Shaping a minibinder to a mixed hydrophobic and charged site on Dps

A protein surface that sets aromatic rings beside charged side chains makes conflicting demands on a binder. Nonpolar groups favor burial, whereas charges are costly to remove from water unless they find a partner. The site considered here, on the non-specific DNA-binding protein Dps, poses this problem with phenylalanines, a tryptophan, lysines and glutamates spread over helices and loops. All structures and binding effects described below are computed, and none has been measured.

The target sequence is: MEAEQIGLVDTEVRPIVDELNDYLANYHIHYQKLRGAHWNVKGKSFFTLHVKFEELYTNAVATIDELAERVLTLGKAPLSRYQDYIETATIKEINTIGVEDVQLVEAILEDFTALIEMERKLMESTAAHGDDGTNDMINRFMQFKEKNTWMLRAFCGKS

The 64-residue starting binder is: GRPPNELTKDEYQRVLELLDPDDRAVFERFYASYQNGDYSAFAEKITDDQFLRFLKAEQAVDSQ

Folding the sequences together gives this model.
């Protein structure tokens, strides 16, 4: 088995891969939401949010690629169809047309909360099974969203 | 709730007055690009600190 080729036990990596595929599906819904927000944001903070949403979706597409390649490294196949993502994800799509800028930011913050929750669960699962490579990868993804939660809250919560 | 979906010329000038010269130059490029229907300036990355400074300036002008 390919998992044993990197020092892991196949029966122990299967639940991790299922969690990674759930997380991957949710990340795709989040990714398209960010692109929609980037395209459709309006308001007096347009310039600033347009640039910020692009930064966020650029990070998201890189994260998605690393995540899918980790599934391959564990000897399994990543979900690869839009229908798979829609059917698997718990994060909900929104229509970004005509949505106020604060509401777009709030929708992204809700995604961050959900994704961070999945990341904390993945960190527990990977630690329990000695999958240090996945654990380290997920920790990096989580830290990016933790910092950006603080920054986007500054937009909504204002000081 | 929000007023018009873009800064008026007066609001834009007030934002510029709140920014230091380097931030002002970036914001001017964004405005010029937007006014010309050319989105190329928005490929420019901004730092996390610039994001917060622009945001603060935009909100100060909006809350008049």
């Amino acid at each position: 088995m390919e998992a044993e080729q990197i020092g892991l036990v196949d029966t122990e990596v299967r639940p991790i891969v299922d969690e990674l595929n759930d997380y991957l599906a949710n990340y795709h819904i989040h990714y398209q939401k960010l692109r929609g927000a980037h395209w459709n944001v309006k308001g007096k903070s347009f310039f600033t949010l347009h640039v910020k949403f692009e930064e966020l979706y650029t990070n998201a597409v890189a994260t998605i690629d690393e995540l899918a390649e980790r599934v391959l490294t564990l000897g399994k196949a990543p979900l690869s169809r839009y229908q798979d993502y829609i059917e698997t994800a718990t994060i909900k799509e929104i229509n970004t047309i005509g949505v106020e800028d604060v509401q777009l930011v709030e929708a992204i913050l809700e995604d961050f909360t959900a994704l961070i929750e999945m990341e904390r669960k993945l960190m527990e699962s990977t630690a329990a099974h000695g999958d240090d490579g996945t654990n380290d990868m997920i920790n990096r993804f989580m830290q990016f969203k933790e910092k950006n939660t603080w920054m986007l809250r500054a937009f909504c919560g204002k000081s | 709730g929000r007023p018009p979906n873009e800064l008026t010329k007066d609001e834009y000038q007030r934002v510029l007055e709140l920014l230091d010269p380097d931030d002002r130059a970036v914001f001017e490029r964004f405005y010029a690009s937007y006014q010309n229907g050319d989105y190329s300036a928005f490929a420019e990355k901004i730092t996390d600190d610039q994001f917060l400074r622009f945001l603060k300036a935009e909100q100060a002008v909006d809350s008049q």

In the starting model, the binder's N-terminal loop and helix 1 meet the target loop K42–K44. Helix 2 and the following loop gather around target F46, F47 and V51, while helix 3 reaches target T48, W150, M151 and F155. Each candidate is made from the best design so far and compared with it. Mutations always refer to the binder.

The first candidate, N5E, is about level with the starting design by the score. Binder N5, in the N-terminal loop, rests against target K42 and shares a backbone hydrogen bond with G43. The glutamate instead makes a backbone hydrogen bond with target K44, and binder P4 gains contact with target E100. The new charge forms no salt bridge, so the mutation seems merely to trade one backbone attachment for another. It is not kept.

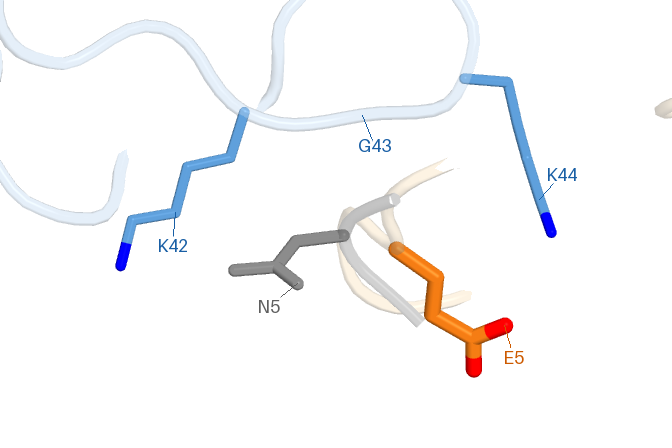
N5E near target K42, G43 and K44, with the old side chain in gray, the new one in orange and target residues in blue. Here and below, any dashes link polar atoms that lie close in one sampled model; the text follows the consensus of the predictions, so the two can differ.

The combination of A43P, K45A and L55V is predicted to strengthen binding. Binder positions 43 and 45, in the loop before helix 3, previously had no steady contacts, and both now graze target V51. On helix 3, valine meets target F155 as leucine did. Binder Q59 gains contact with target K158, while binder F42 loses target V51. Proline may stiffen the loop, and alanine removes a positive charge near a lysine-rich site, but no single mutation can be credited. All three are carried forward in the new best design so far.

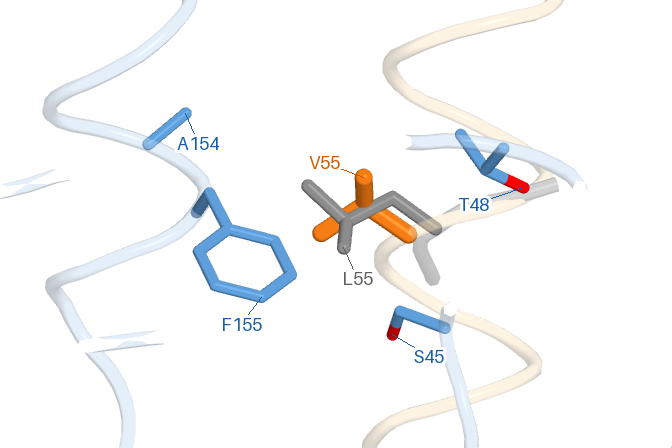
L55V with target S45, T48, A154 and F155.

With E11W, V55I and E58D together, the predicted effect is negative. No reliable bound arrangement emerges, so only the former contacts offer clues. Binder E11, on helix 1, forms a salt bridge with target K44 that tryptophan cannot make. On helix 3, E58 hydrogen-bonds to target S45 and T48, which the shorter aspartate may struggle to reach, and isoleucine adds bulk against target F155. Any of these could be responsible, and the set is discarded.

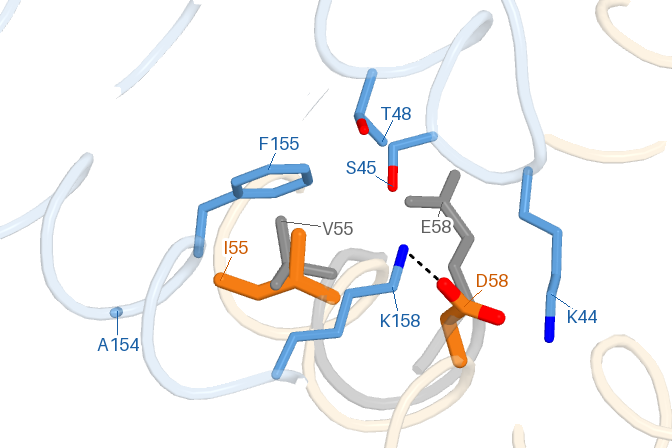
E58D and V55I with target K44, S45, T48, A154, F155 and K158.

A candidate carrying F30D, F42V and P43G comes out far behind in the prediction. The model cannot place it with confidence. Binder F30, on helix 2, had covered target F47 and V51, and the loop residue F42 had covered target F46, F47 and H50. The mutations put a charge beside this largely nonpolar patch, shrink a side chain that spans it, and swap a rigid proline for a flexible glycine. The damage plausibly reflects poorer hydrophobic packing, although it cannot be apportioned.

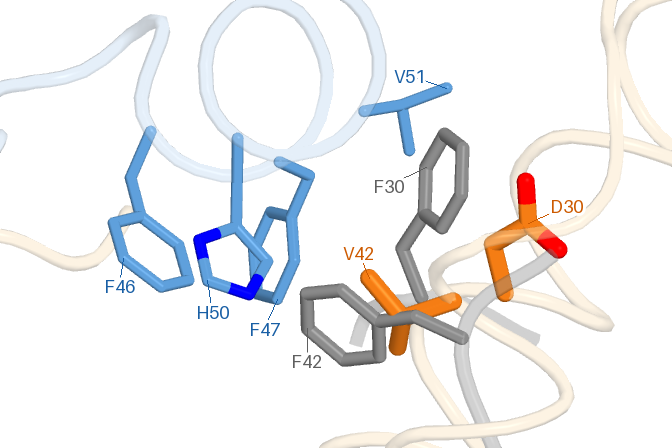
F42V and F30D with target F46, F47, H50 and V51.

F51H alone is far inferior by the score. Binder F51 projects from helix 3 against target T48, K52 and M151, and with histidine there is no dependable model of the complex. Histidine retains a flat ring, but it is smaller and carries nitrogens that need hydrogen-bond partners. The likely inference is that this position depends on the size and hydrophobicity of phenylalanine, which stays.

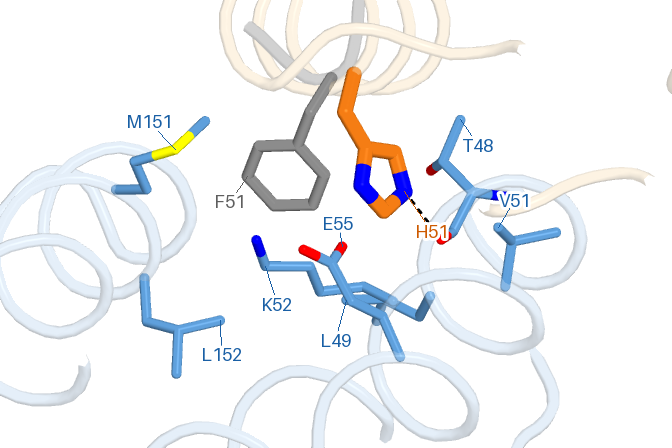
F51H with target T48, L49, V51, K52, E55, M151 and L152.

D48Q is predicted to weaken binding greatly. Binder D48, on helix 3, forms a salt bridge with target K147 and lies against M151, although it is also close to the like charge of target E55. Glutamine would relieve that repulsion, yet it gives up the salt bridge and lengthens the side chain, and the binder's placement becomes uncertain. The attraction to lysine appears to outweigh the repulsion, and aspartate is retained.

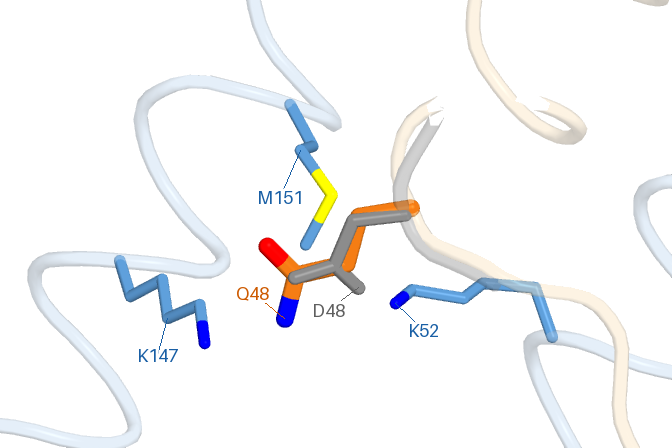
D48Q with target K52, K147 and M151.

For I46S, the predicted effect is strongly negative. Binder I46 sits in the loop before helix 3 and presses against target V51, a pairing of two branched hydrocarbon side chains. Serine is small and polar, and it yields no trustworthy complex. It probably leaves target V51 poorly covered and may also loosen the binder's own loop, so isoleucine remains.

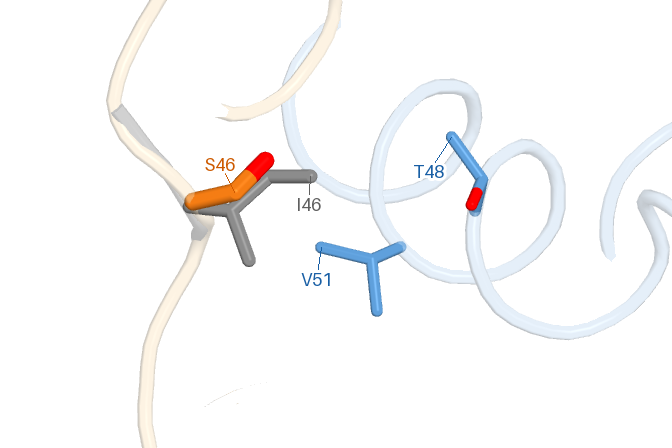
I46S with target T48 and V51.

The Q59W candidate comes out behind in the prediction. Binder Q59, on helix 3, hydrogen-bonds to the backbone of target F155 and touches K158. Tryptophan lies against both target residues but loses the hydrogen bond. Its larger surface apparently fails to compensate for a well-placed polar interaction, and the mutation is dropped.

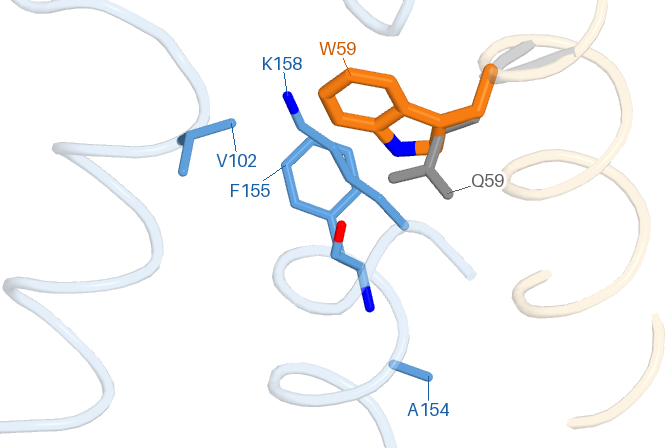
Q59W with target V102, A154, F155 and K158.

V55A is inferior by the score. Alanine still meets target F155 from helix 3, and binder F51 now reaches that ring too. Binder D48 gains a salt bridge with target K52, while binder Q59 loses target K158. These shifts give no clear explanation, but a lone methyl group probably fills the space beside the ring less well than valine, which is kept.

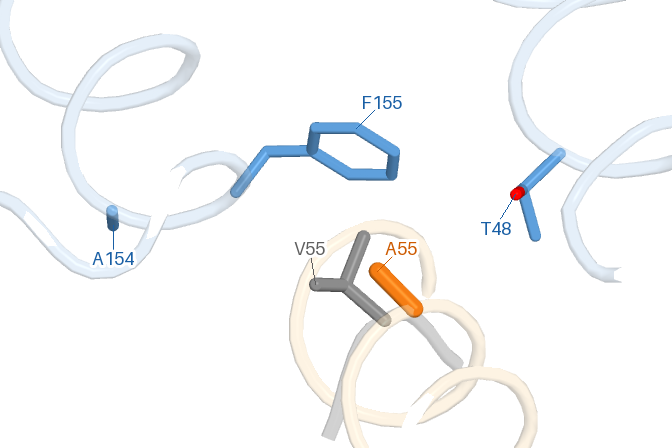
V55A with target T48, A154 and F155.

Combining L7Q, Y34I and Q59W is predicted to weaken binding by a wide margin. The binder finds no convincing position on the target. Its N-terminal L7 had rested on target K44, and Y34 of helix 2 on target F46 and F47, so the mutations make one contact polar and strip the ring from another. Since Q59W alone is less damaging, L7Q, Y34I or both probably add to the loss. None is adopted.

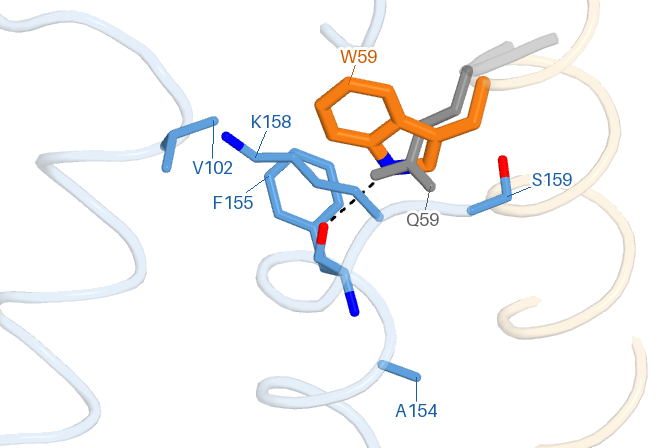
Q59W with target V102, A154, F155, K158 and S159.

I46V has a negative predicted effect. Where isoleucine fits against target V51, valine only brushes V51 and E55, and binder Q59 again loses target K158. Valine remains hydrophobic but is one carbon shorter. Together with the larger loss for serine, this suggests that the loop position needs both nonpolar character and enough reach, and isoleucine stays.

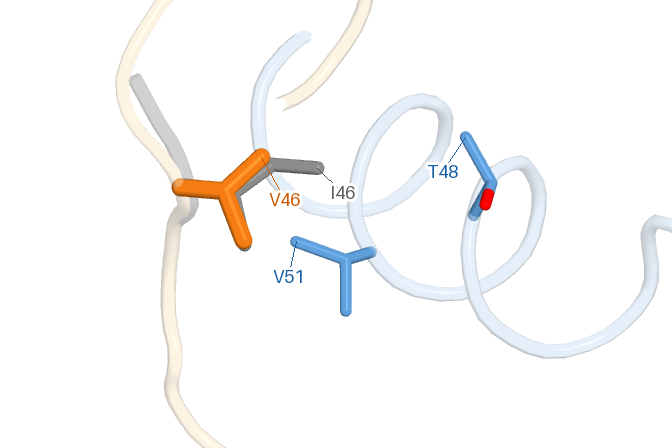
I46V with target T48 and V51.

With A45V, the design comes out behind in the prediction. Both the old and the new loop residue make only glancing contact with target V51, so the extra bulk buys no packing. Binder D48 gains the salt bridge to target K52, and binder Q59 loses target K158. The contacts do not clearly account for the result, and alanine is retained.

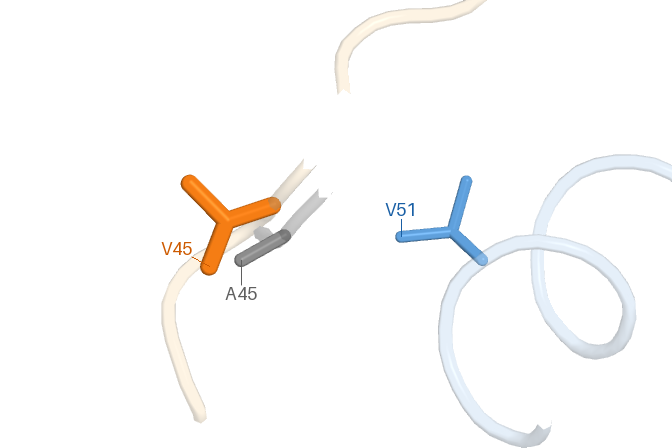
A45V with target V51.

The candidate with N5M, E28R and F42Y is inferior by the score. Binder position 5 only skims the target loop before and after, and position 28 on helix 2 has no steady contact in either form. The clearest change is at binder position 42, where tyrosine keeps target H50 but loses F46 and F47. Binder Y39 also loses target F46, although binder D48 gains its salt bridge to target K52. The added hydroxyl may displace the ring from the aromatic patch, but F42Y is not tested alone. The set is rejected.

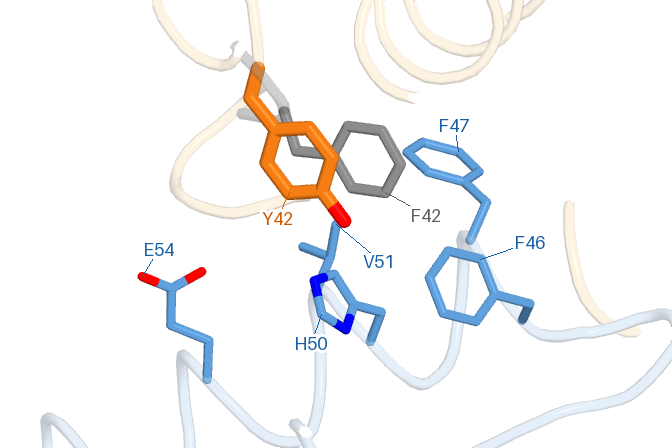
F42Y with target F46, F47, H50, V51 and E54.

V55H is predicted to weaken binding sharply. It replaces the compact hydrocarbon facing target F155 with a polar ring, and the complex can no longer be modelled with confidence. Alanine also falls short here, whereas leucine and valine both sit against that phenylalanine in their models, so a medium-sized nonpolar side chain seems the best fit. Valine remains.

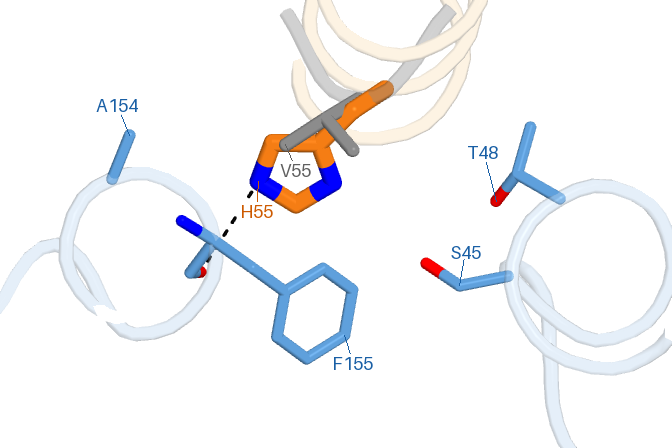
V55H with target S45, T48, A154 and F155.

Together, L7I, Y34R and E44S have a negative predicted effect. Binder position 7 shifts from target K44 to F47, and arginine at binder position 34 keeps target F47 but loses F46. In the loop, serine at binder position 44 still grazes target V51 but no longer E55. Exchanging an aromatic ring for a charge beside two phenylalanines is a plausible cost, though the three effects cannot be separated. The best design so far is unchanged.

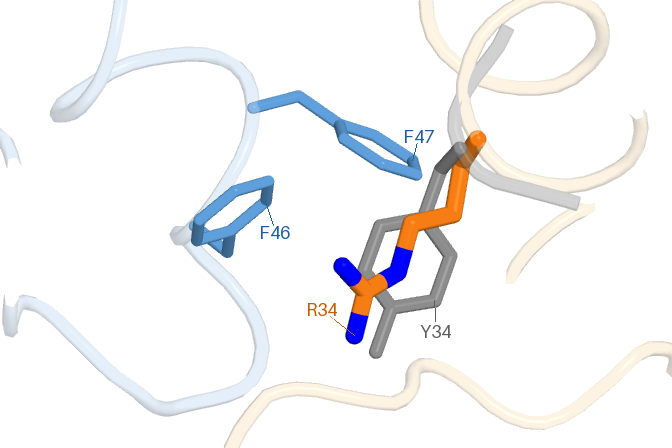
Y34R with target F46 and F47.

E6D is far superior by the score. Binder E6, in the N-terminal loop, has only marginal contact with target G43 and K44. Aspartate settles against G43, forms hydrogen bonds with K44 that involve the backbone, and makes a salt bridge to the same lysine. Binder R2 also gains packing and a backbone hydrogen bond at target K42, and binder P4 reaches target F46. Because the charge is unchanged, the benefit probably comes from geometry, with the shorter side chain letting the two loops lie closely together. The mutation joins the best design so far.

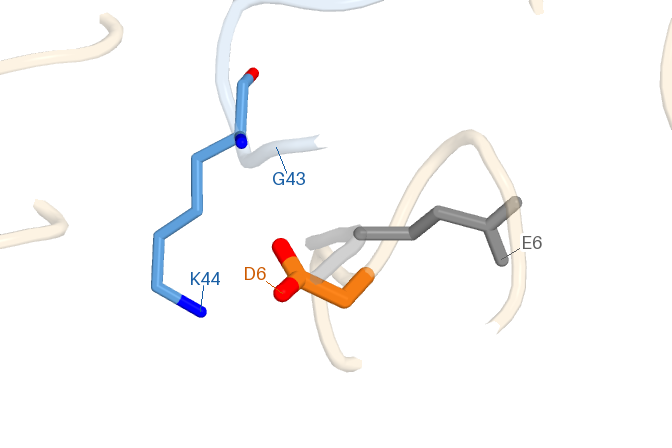
E6D with target G43 and K44.

The F30M candidate comes out ahead in the prediction. On helix 2, phenylalanine contacts target F47 and V51, whereas methionine contacts only F47. Binder P43 and I46 now sit firmly against target V51, while binder D48 loses a salt bridge with target K52 that has come and gone among the models. Methionine is hydrophobic but flexible, and it may allow the neighboring loop to settle onto the target. This mutation is also kept.

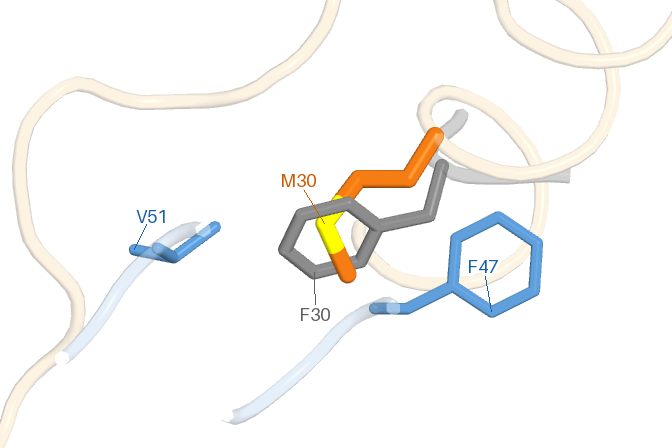
F30M with target F47 and V51.

The best design overall therefore carries E6D, F30M, A43P, K45A and L55V. It is predicted to bind far more strongly than the starting design, and its interface is modelled with confidence.

Its sequence is: GRPPNDLTKDEYQRVLELLDPDDRAVFERMYASYQNGDYSAFPEAITDDQFLRFVKAEQAVDSQ

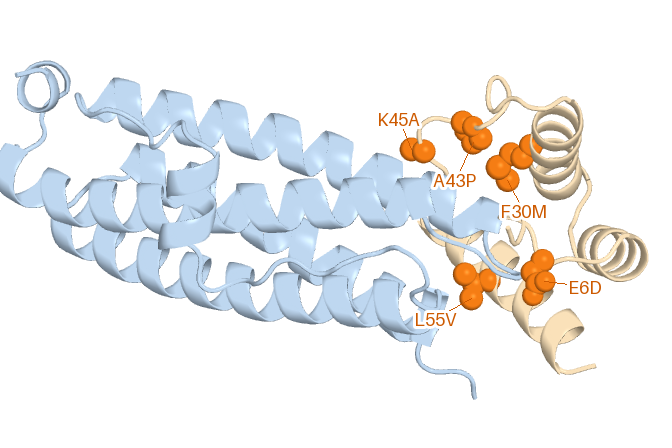
The whole final complex, with the target in pale blue, the binder in pale orange and the side chains that differ from the start as orange spheres.

The predictions favor a binder that covers the target's nonpolar patches with closely fitted side chains. Target F46 and F47 are enclosed by binder F27, Y31, Y34, Y39 and F42, with methionine preferred to phenylalanine at binder position 30. Target V51 favors the reach of isoleucine at binder position 46. Along helix 3, the models favor phenylalanine at position 51 against target T48, K52 and M151, and a medium-sized aliphatic residue such as valine at position 55 against target F155.

Around this core, the predictions favor precisely placed polar groups: aspartate at binder position 6 for target G43 and K44, aspartate at 48 for target K147, and glutamine at 59 for the backbone of target F155. Binder E11, paired with target K44, and E58, bonded to target S45 and T48, also appear worth keeping, though neither is tested alone. The changes to avoid, by these predictions, are making the core contacts polar, shortening I46 or V55, neutralizing D48, and adding bulk that gains no packing or displaces a hydrogen bond.